# Nanobody mutations against phosphocarrier protein HPr

The target is the phosphocarrier protein HPr from Symbiobacterium.

Target sequence: MIVVERRTVVRLTTGLHARPAAKVVGAAQRFQAELTLEAGGRTANLKSTLSVLALGVLPDTEVILRASGPDAEEAADALEALLTQTDL

Starting nanobody, numbered sequentially along its chain: QVQLVESGGGLVQAGGSLRLSCAASGRTRSLQRMGWFRQAPGKEREFVAAILLFEGNTYYADSVKGRFTISRDNAKNTVYLQMNSLKPEDTAVYYCAASRYIYLNDLSEERFHYWGQGTQVTVSS

Predicted starting complex, target first:
């Protein structure tokens, strides 16, 4: 079991609201790894749209992406790529 | 790509001090962790110290705890290894290394993706 962390900054201009949240969750669901996002001491399951929306990540917010599983590195790379874009 | 360049190695008497520097260039925003390994002649490369670039947490091999201090200057993309109370056993080529991830409880060399060319440290008695 591989467990990795990456600290990054969410650059999506609307943050993780409605449409970007749905796209991020959809991408996360393609991986076997457990995926979480932490912001401000609160944690969201990246495979749950409600969890991601409840976290309410704003643009330019520093987050910790955690991945655990056989494809953790690939999953972490893919999710970081989405989170650091300006628009989805 | 990331390039790592070490400096500060040299010859020093036992009990003395040296400060190594490792300057990172290229896609340095991809880096999460940097550290130092060393290899003495005829020995396998061994972990010395590491630092988490954002959180600042530090880790040390037991053989150097209390004598070596790792630190960072994120503005210069540089990591330092302050080596005090040096012993002949510290003689080695010191390599800077960097990781794209923080692997939970795993500081083995296989978890570092980028490596410098090494700098020689020689401690005479």
């Amino acid at each position: 079991m591989i467990v990795v962390e990456r600290r990054t900054v969410v650059r999506l201009t609307t943050g993780l609201h409605a449409r970007p949240a749905a796209k991020v969750v959809g991408a996360a669901q393609r991986f076997q790894a457990e995926l979480t996002l932490e912001a401000g001491g609160r944690t969201a399951n990246l495979k749950s749209t409600l969890s991601v929306l409840a976290l309410g990540v704003l643009p330019d917010t520093e987050v910790i992406l955690r991945a655990s599983g056989p494809d953790a590195e690939e999953a972490a790379d893919a999710l970081e790529a989405l989170l650091t874009q300006t628009d989805l | 790509q990331v390039q790592l360049v070490e400096s500060g190695g040299g010859l020093v008497q036992a009990g003395g001090s040296l400060r190594l520097s490792c300057a990172a260039s290229g896609r340095t925003r991809s880096l999460q962790r940097m550290g130092w390994f060393r290899q003495a002649p005829g020995k396998e490369r061994e972990f010395v110290a590491a630092i988490l670039l954002f959180e600042g947490n530090t880790y040390y091999a037991d053989s150097v705890k209390g004598r070596f201090t790792i630190s960072r200057d994120n503005a210069k993309n540089t990591v330092y290894l302050q080596m005090n109370s040096l012993k002949p056993e510290d003689t080695a080529v010191y390599y800077c290394a960097a990781s794209r991830y923080i692997y939970l409880n795993d500081l083995s060399e296989e978890r570092f993706h980028y490596w410098g060319q090494g700098t020689q440290v020689t401690v005479s008695s």

All structures, and all gains, losses and ties, are computed rather than measured.

## Trial 1: I102V/L104I

What follows from exchanging two aliphatic side chains in the binder's CDR3?

Prediction: The modelled interface improves, and both mutations carry forward. Positions 102 and 104 keep their backbone hydrogen bonds to target strand residues E5 and V3. Residue 104 still packs against V3, and both new side chains now pack against E5. Valine and isoleucine are β-branched and favor extended backbones, which may suit this strand-like pairing, though their contributions cannot be separated.

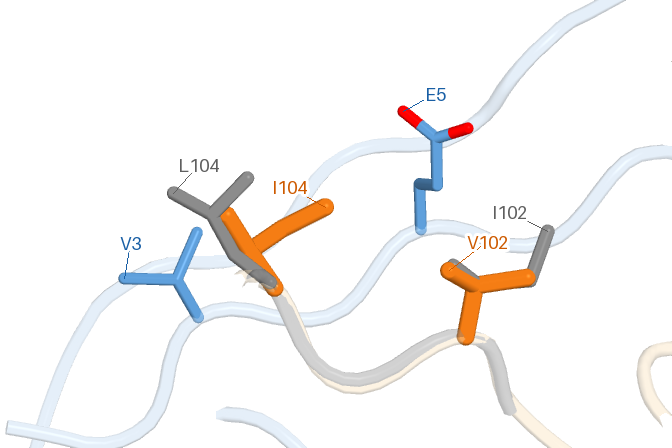
I102V/L104I beside target V3 and E5, with old side chains gray, new ones orange and target residues blue. In every panel, a dashed line is a polar contact in that particular model; the text goes by what most predictions agree on, which may be fewer bonds.

## Trial 2: Y103W

How does tryptophan compare with tyrosine at this CDR3 position?

Prediction: The variant is expected to be a much weaker binder. Binder Y103 packs against target I2, V4 and E73 and hydrogen bonds to E73. With tryptophan, no reliable binding mode emerges, perhaps because the larger ring cannot both fit and donate that bond.

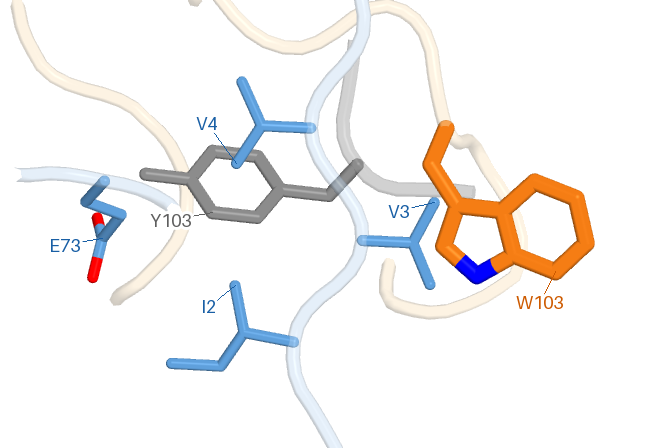
Y103W with target I2, V3, V4 and E73.

## Trial 3: Y103F

What happens when the same tyrosine loses its hydroxyl?

Prediction: Y103F is predicted to diminish binding sharply, and the nanobody's placement becomes uncertain. Phenylalanine keeps the ring but cannot hydrogen bond to target E73, suggesting that the hydroxyl is important.

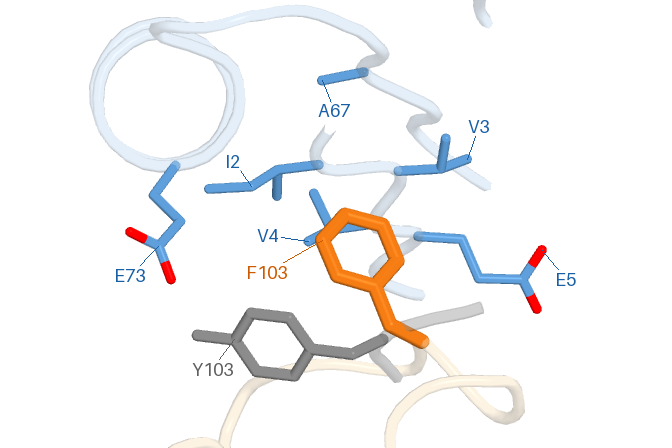
Y103F laid onto the earlier pose, near target I2, V4 and E73.

## Trial 4: F54H/I104L

What comes of a histidine in CDR2 and a return to leucine in CDR3?

Prediction: The pair scores far below the best design so far, with no dependable model of the complex. Binder F54 packs against target R7, and I104 against V3 and E5. Histidine is smaller and more polar than phenylalanine, and leucine lacks isoleucine's β-branch. Either change could be responsible.

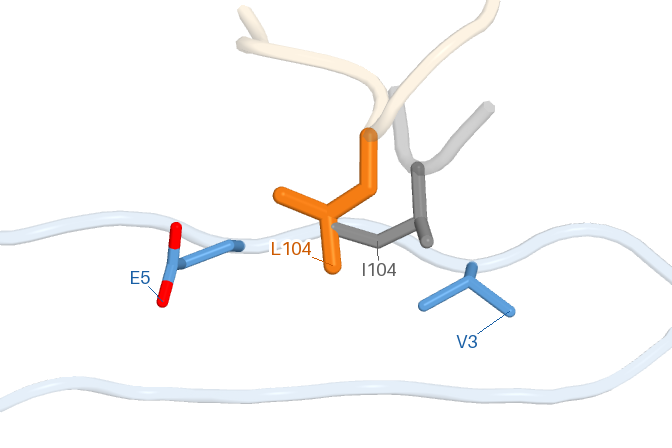
I104L with target V3 and E5.

## Trial 5: Q32D/R111Y

How does the binder respond to aspartate in CDR1 and tyrosine in CDR3?

Prediction: These mutations are predicted to destabilize the complex greatly, leaving its geometry unresolved. Binder Q32 packs against target R6 and hydrogen bonds to the backbone of R7, while binder R111 only grazes target I2 and E73. Aspartate lacks glutamine's hydrogen-bond donor, which may matter, but the loss of arginine could too.

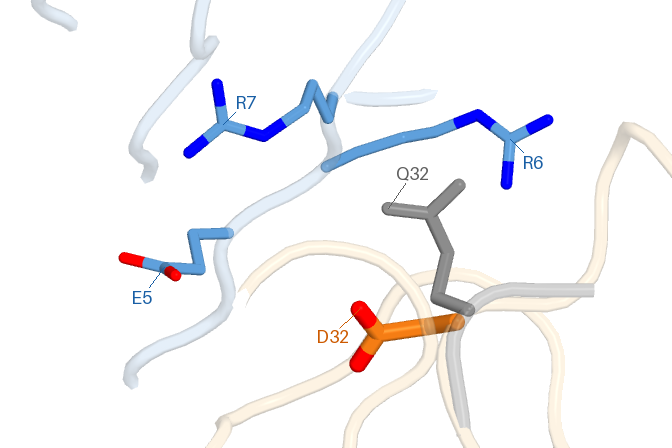
Q32D laid onto the earlier pose, near target E5, R6 and R7.

## Trial 6: Q32P/Y103G

What do proline in CDR1 and glycine in CDR3 do?

Prediction: The modelled interface deteriorates severely, and no trustworthy arrangement remains. Proline cannot reproduce the side-chain hydrogen bond from binder Q32 to target R7, and glycine removes the ring that covers target I2, V4 and E73. Both losses plausibly contribute.

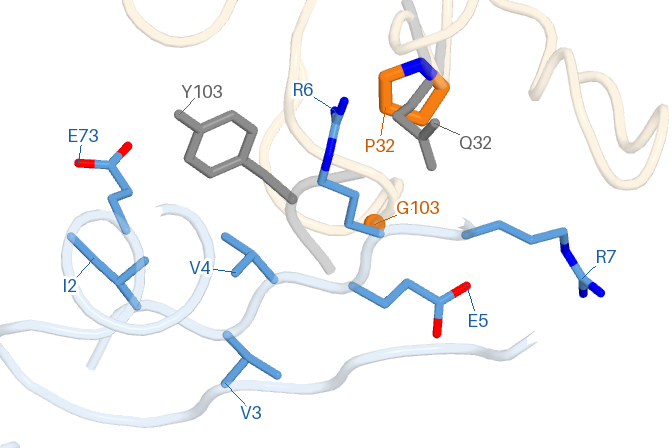
Q32P/Y103G laid onto the earlier pose, near target I2, V4, R6, R7 and E73.

## Trial 7: L52N

What is the effect of replacing a CDR2 leucine with a polar residue?

Prediction: L52N is predicted to boost binding and joins the best design so far. Neither side chain makes a lasting contact with the target, so direct contacts do not explain the gain. Elsewhere, binder R29 no longer lies close to the like-charged target R11, which may relieve some repulsion.

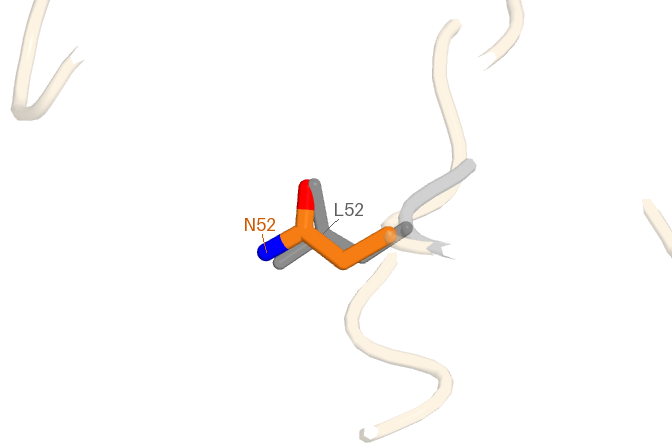
L52N, with no target residue close enough to be drawn.

## Trial 8: Y101R

How does arginine fare in place of this CDR3 tyrosine?

Prediction: A much weaker binder is expected, with no clear placement on the target. Binder Y101 packs against target strand residues V4 and R6 and helix residues E73 and D77, and hydrogen bonds to D77. Arginine could pair with the acids, but it probably fills this space less well than a ring and may repel R6.

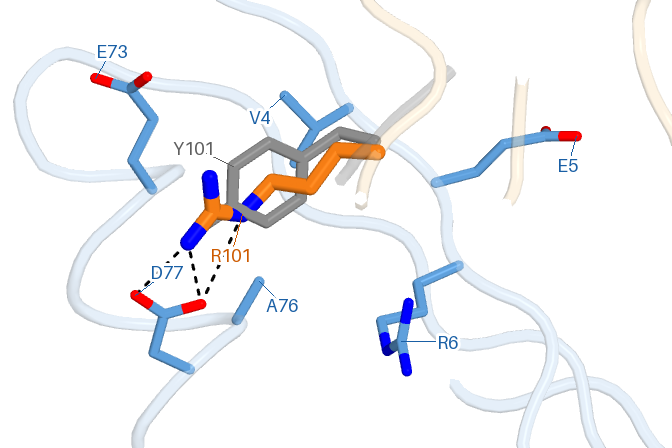
Y101R with target V4, R6, E73 and D77.

## Trial 9: Y101N/R111N

What results from placing two asparagines in CDR3?

Prediction: The variant scores far below the best design so far. Binder N101 packs against target V4 and hydrogen bonds to R6, but loses tyrosine's contacts with helix residues E73 and D77. Binder N111 makes no steady contact. Binder S30 also loses its bond to target R6, Y103 leaves target I2, and R100 nears the like-charged R6. Losing the ring is a plausible cause, although position 111 may share the blame.

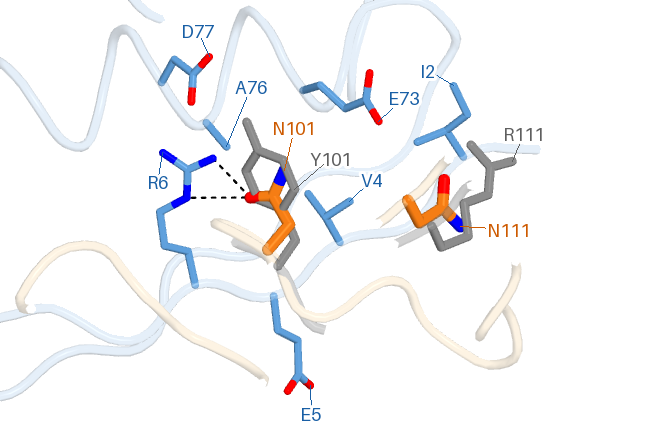
Y101N/R111N with target I2, V4, R6, E73 and D77.

## Trial 10: R29V/Y103D

How do valine in CDR1 and aspartate in CDR3 affect the complex?

Prediction: They are predicted to destabilize it badly, and the model settles on no reliable orientation. Binder R29 only brushes target R6. Aspartate at 103 is the likelier cause, since it removes the ring and would place an acid near target E73, but this trial does not isolate it.

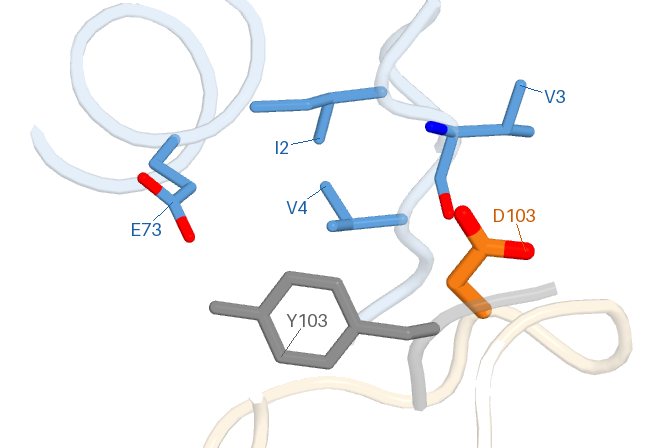
Y103D laid onto the earlier pose, near target I2, V4 and E73.

## Trial 11: V102I/L107P

What happens when CDR3 regains an isoleucine and takes a proline?

Prediction: The pair is predicted to diminish binding greatly, leaving the docking uncertain. Binder V102 pairs with the backbone of target E5, as isoleucine did in the starting design. L107 has no stable target contact, but proline there could distort the loop. The contacts alone do not settle the cause.

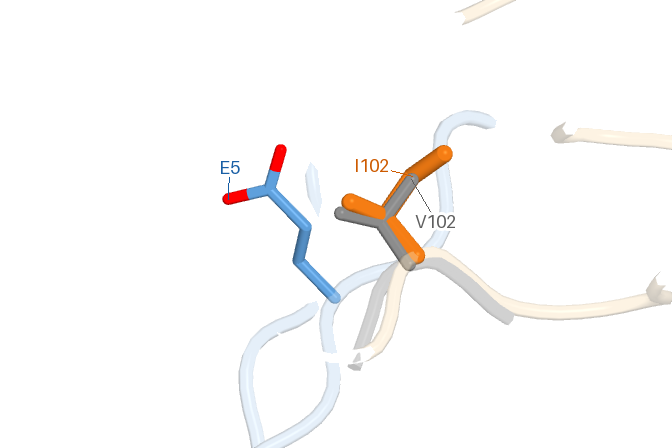
V102I beside target E5.

## Trial 12: S30E/E55K

What follows from adding an acid to CDR1 and reversing a charge in CDR2?

Prediction: This variant is expected to be a stronger binder, and both mutations are kept. Binder E30 retains serine's backbone hydrogen bond to target R6. Binder E55 forms a salt bridge with target R7 but also lies near the like-charged E5. K55 has neither interaction and only skims target E5 and I64, while binder F54 gains packing against I64. Less repulsion and more packing may outweigh the lost salt bridge, though neither mutation is tested alone.

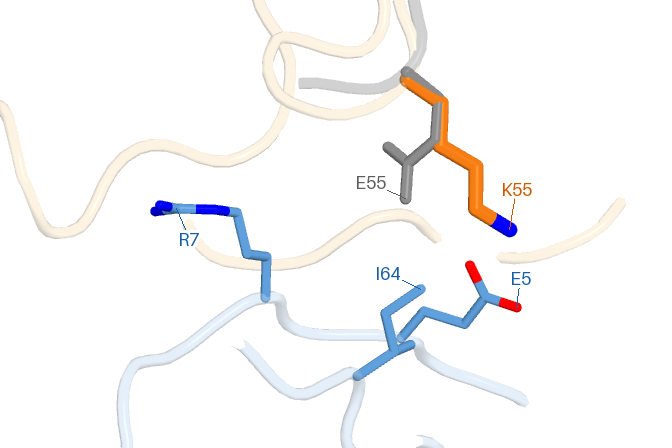
E55K with target E5, R7 and I64.

## Trial 13: R111S

What does shortening this CDR3 arginine to serine do?

Prediction: The modelled interface deteriorates drastically, with no credible binding mode. Binder R111 makes only glancing contact with target I2 and E73, too little to explain the loss. It may support the loop's shape or supply positive charge near E73.

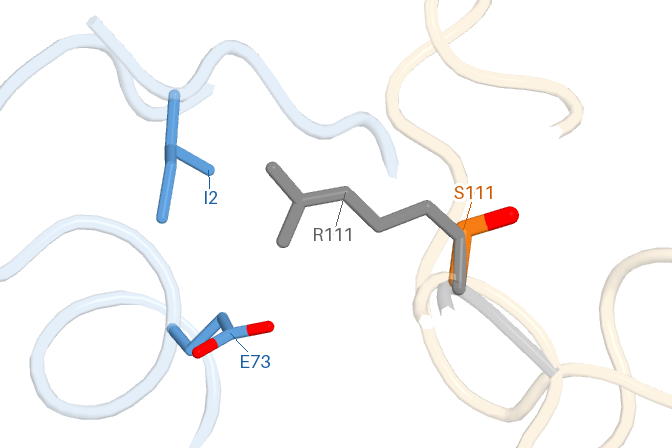
R111S laid onto the earlier pose, near target I2 and E73.

## Trial 14: Q32N/G56D

How does the binder fare with a shorter amide in CDR1 and an aspartate in CDR2?

Prediction: It scores about level with the best design so far, and neither mutation is adopted. Like glutamine, binder N32 packs against target R6 and hydrogen bonds to the backbone of R7. Position 56 stays without steady contacts. Binder K55 gains a salt bridge with target E38, perhaps offset as binder R100 approaches target R6 and Y101 loses a bond to the backbone of target E73.

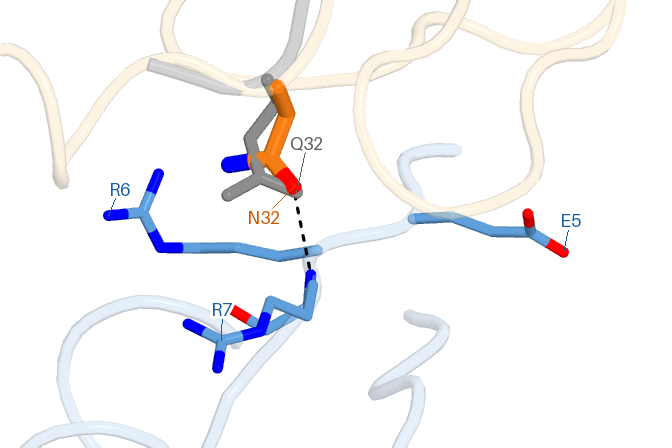
Q32N with target E5, R6 and R7.

## Trial 15: Y103N

How does a small amide compare with the tyrosine at binder position 103?

Prediction: Y103N is predicted to diminish binding steeply, and the complex cannot be modelled reliably. Asparagine can donate a hydrogen bond, but is probably too short to reach target E73 while covering I2 and V4.

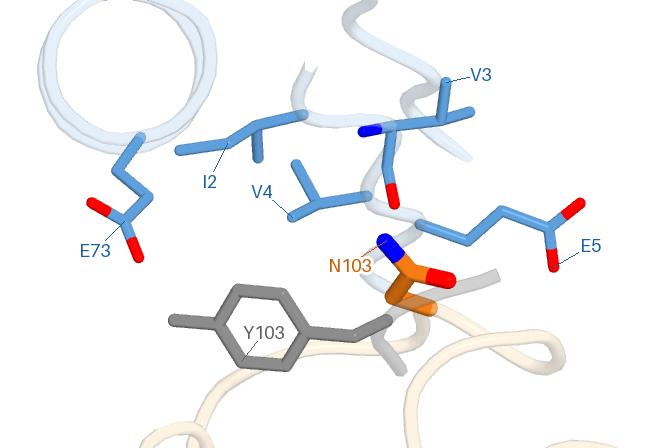
Y103N laid onto the earlier pose, near target I2, V4 and E73.

## Trial 16: Y103H

What about a smaller, polar ring at that position?

Prediction: Histidine scores far below tyrosine. Binder H103 still packs against target V4 and hydrogen bonds to E73, but loses packing against I2 and E73. Binder Y101 also stops packing against target D77, and K55 nears the like-charged target R66. The hydrogen bond alone appears insufficient without tyrosine's fuller packing.

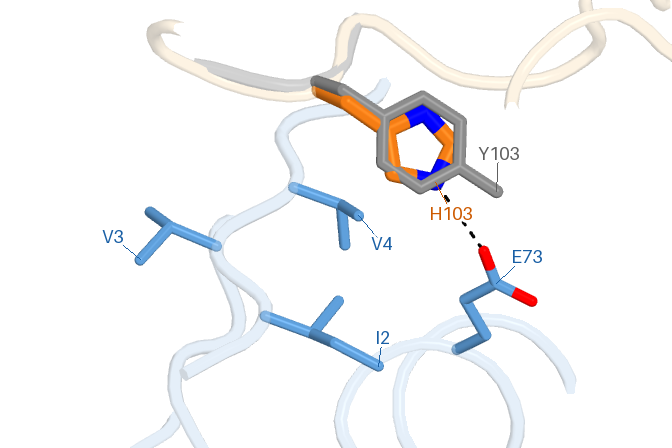
Y103H with target I2, V3, V4 and E73.

## Trial 17: F54T/V102N

What comes of making two hydrophobic residues in CDR2 and CDR3 polar?

Prediction: The result is expected to be a far weaker binder. Binder T54 packs against target R7 but no longer I64, while N102 keeps the backbone bond to target E5. The nanobody shifts, and its Y101 and I104 lose packing against target D77 and E5, respectively. Either mutation might loosen the fit.

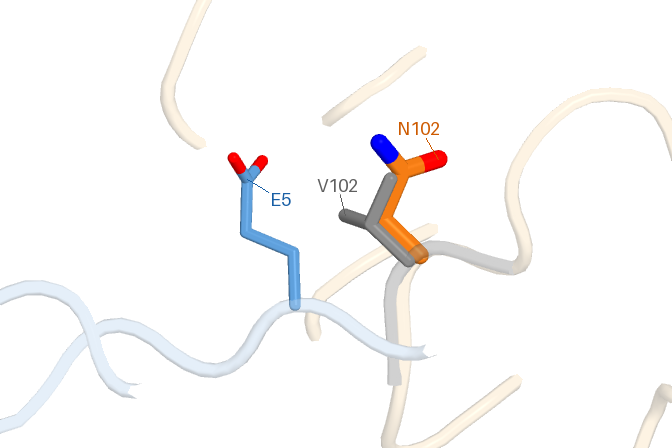
V102N beside target E5.

## Trial 18: E30A/F54Q

How do alanine in CDR1 and glutamine in CDR2 change the picture?

Prediction: The modelled interface deteriorates greatly. Binder A30 preserves the backbone bond to target R6, and Q54 packs against target R7 but not I64. Binder Y101 and I104 again lose packing against target D77 and E5. The resemblance to trial 17 points toward the missing phenylalanine, although losing E30's charge may also count.

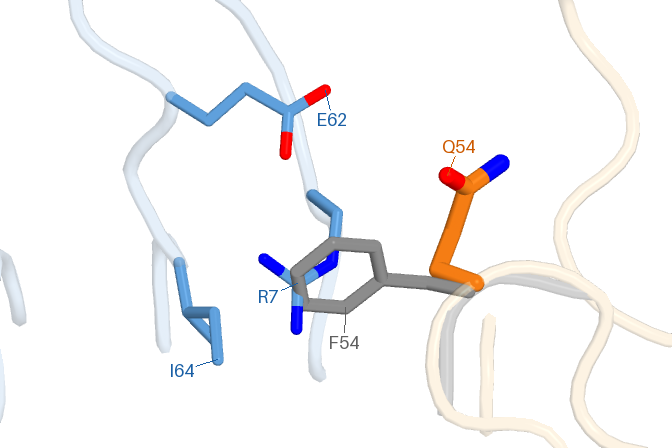
F54Q with target R7, E62 and I64.

## Trial 19: E30Y/Q32Y

What is the effect of two tyrosines in CDR1?

Prediction: They are predicted to destabilize the complex severely, leaving no convincing arrangement. Binder E30 and Q32 hydrogen bond to target R6 and R7. Two bulky rings may crowd this stretch, and their separate effects are unknown.

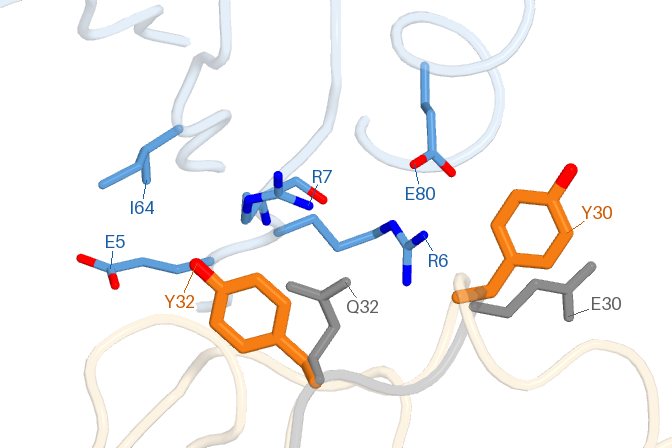
E30Y/Q32Y laid onto the earlier pose, near target E5, R6 and R7.

## The resulting design

The best design overall, from trial 12, carries S30E/L52N/E55K/I102V/L104I. It scores far above the starting nanobody, and its interface is predicted with confidence.

Final sequence: QVQLVESGGGLVQAGGSLRLSCAASGRTRELQRMGWFRQAPGKEREFVAAINLFKGNTYYADSVKGRFTISRDNAKNTVYLQMNSLKPEDTAVYYCAASRYVYINDLSEERFHYWGQGTQVTVSS

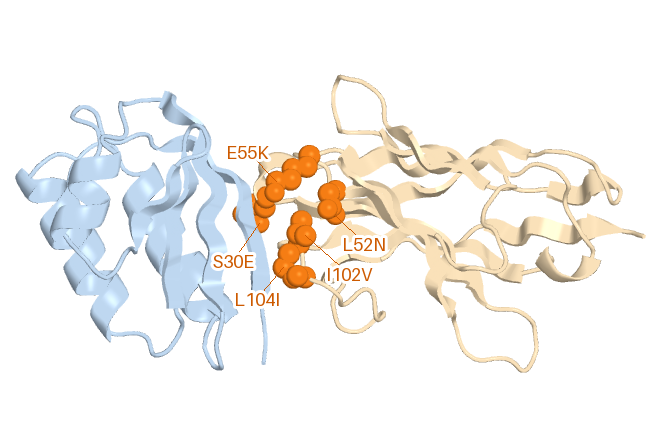
The whole final complex, with the target pale blue, the binder pale orange and side chains that differ from the start as orange spheres.

## What this target wants from a binder

The predictions favor a CDR3 that pairs with the backbone of target V3 and E5, with β-branched valine and isoleucine at binder positions 102 and 104. Tyrosines at 101 and 103 bridge that strand and the helix bearing target E73 and D77. Position 103 appears to need both ring and hydroxyl. Binder R100 adds a backbone bond to target R6 and a salt bridge with D77.

Around this core, the models favor an amide at binder position 32 for target R6 and R7, and phenylalanine at 54 for R7 and I64, though both are tested only in combinations. Position 30 bonds through its backbone, and glutamate there is favored together with lysine at 55. Asparagine at 52 and arginine at 111 are preferred despite little or no direct contact.

The predictions argue against replacing either CDR3 tyrosine or R111. More tentatively, they discourage smaller polar residues at 54, bulky rings at 30 and 32, proline at 32 or 107, and like charges facing target E5, R6 or E73.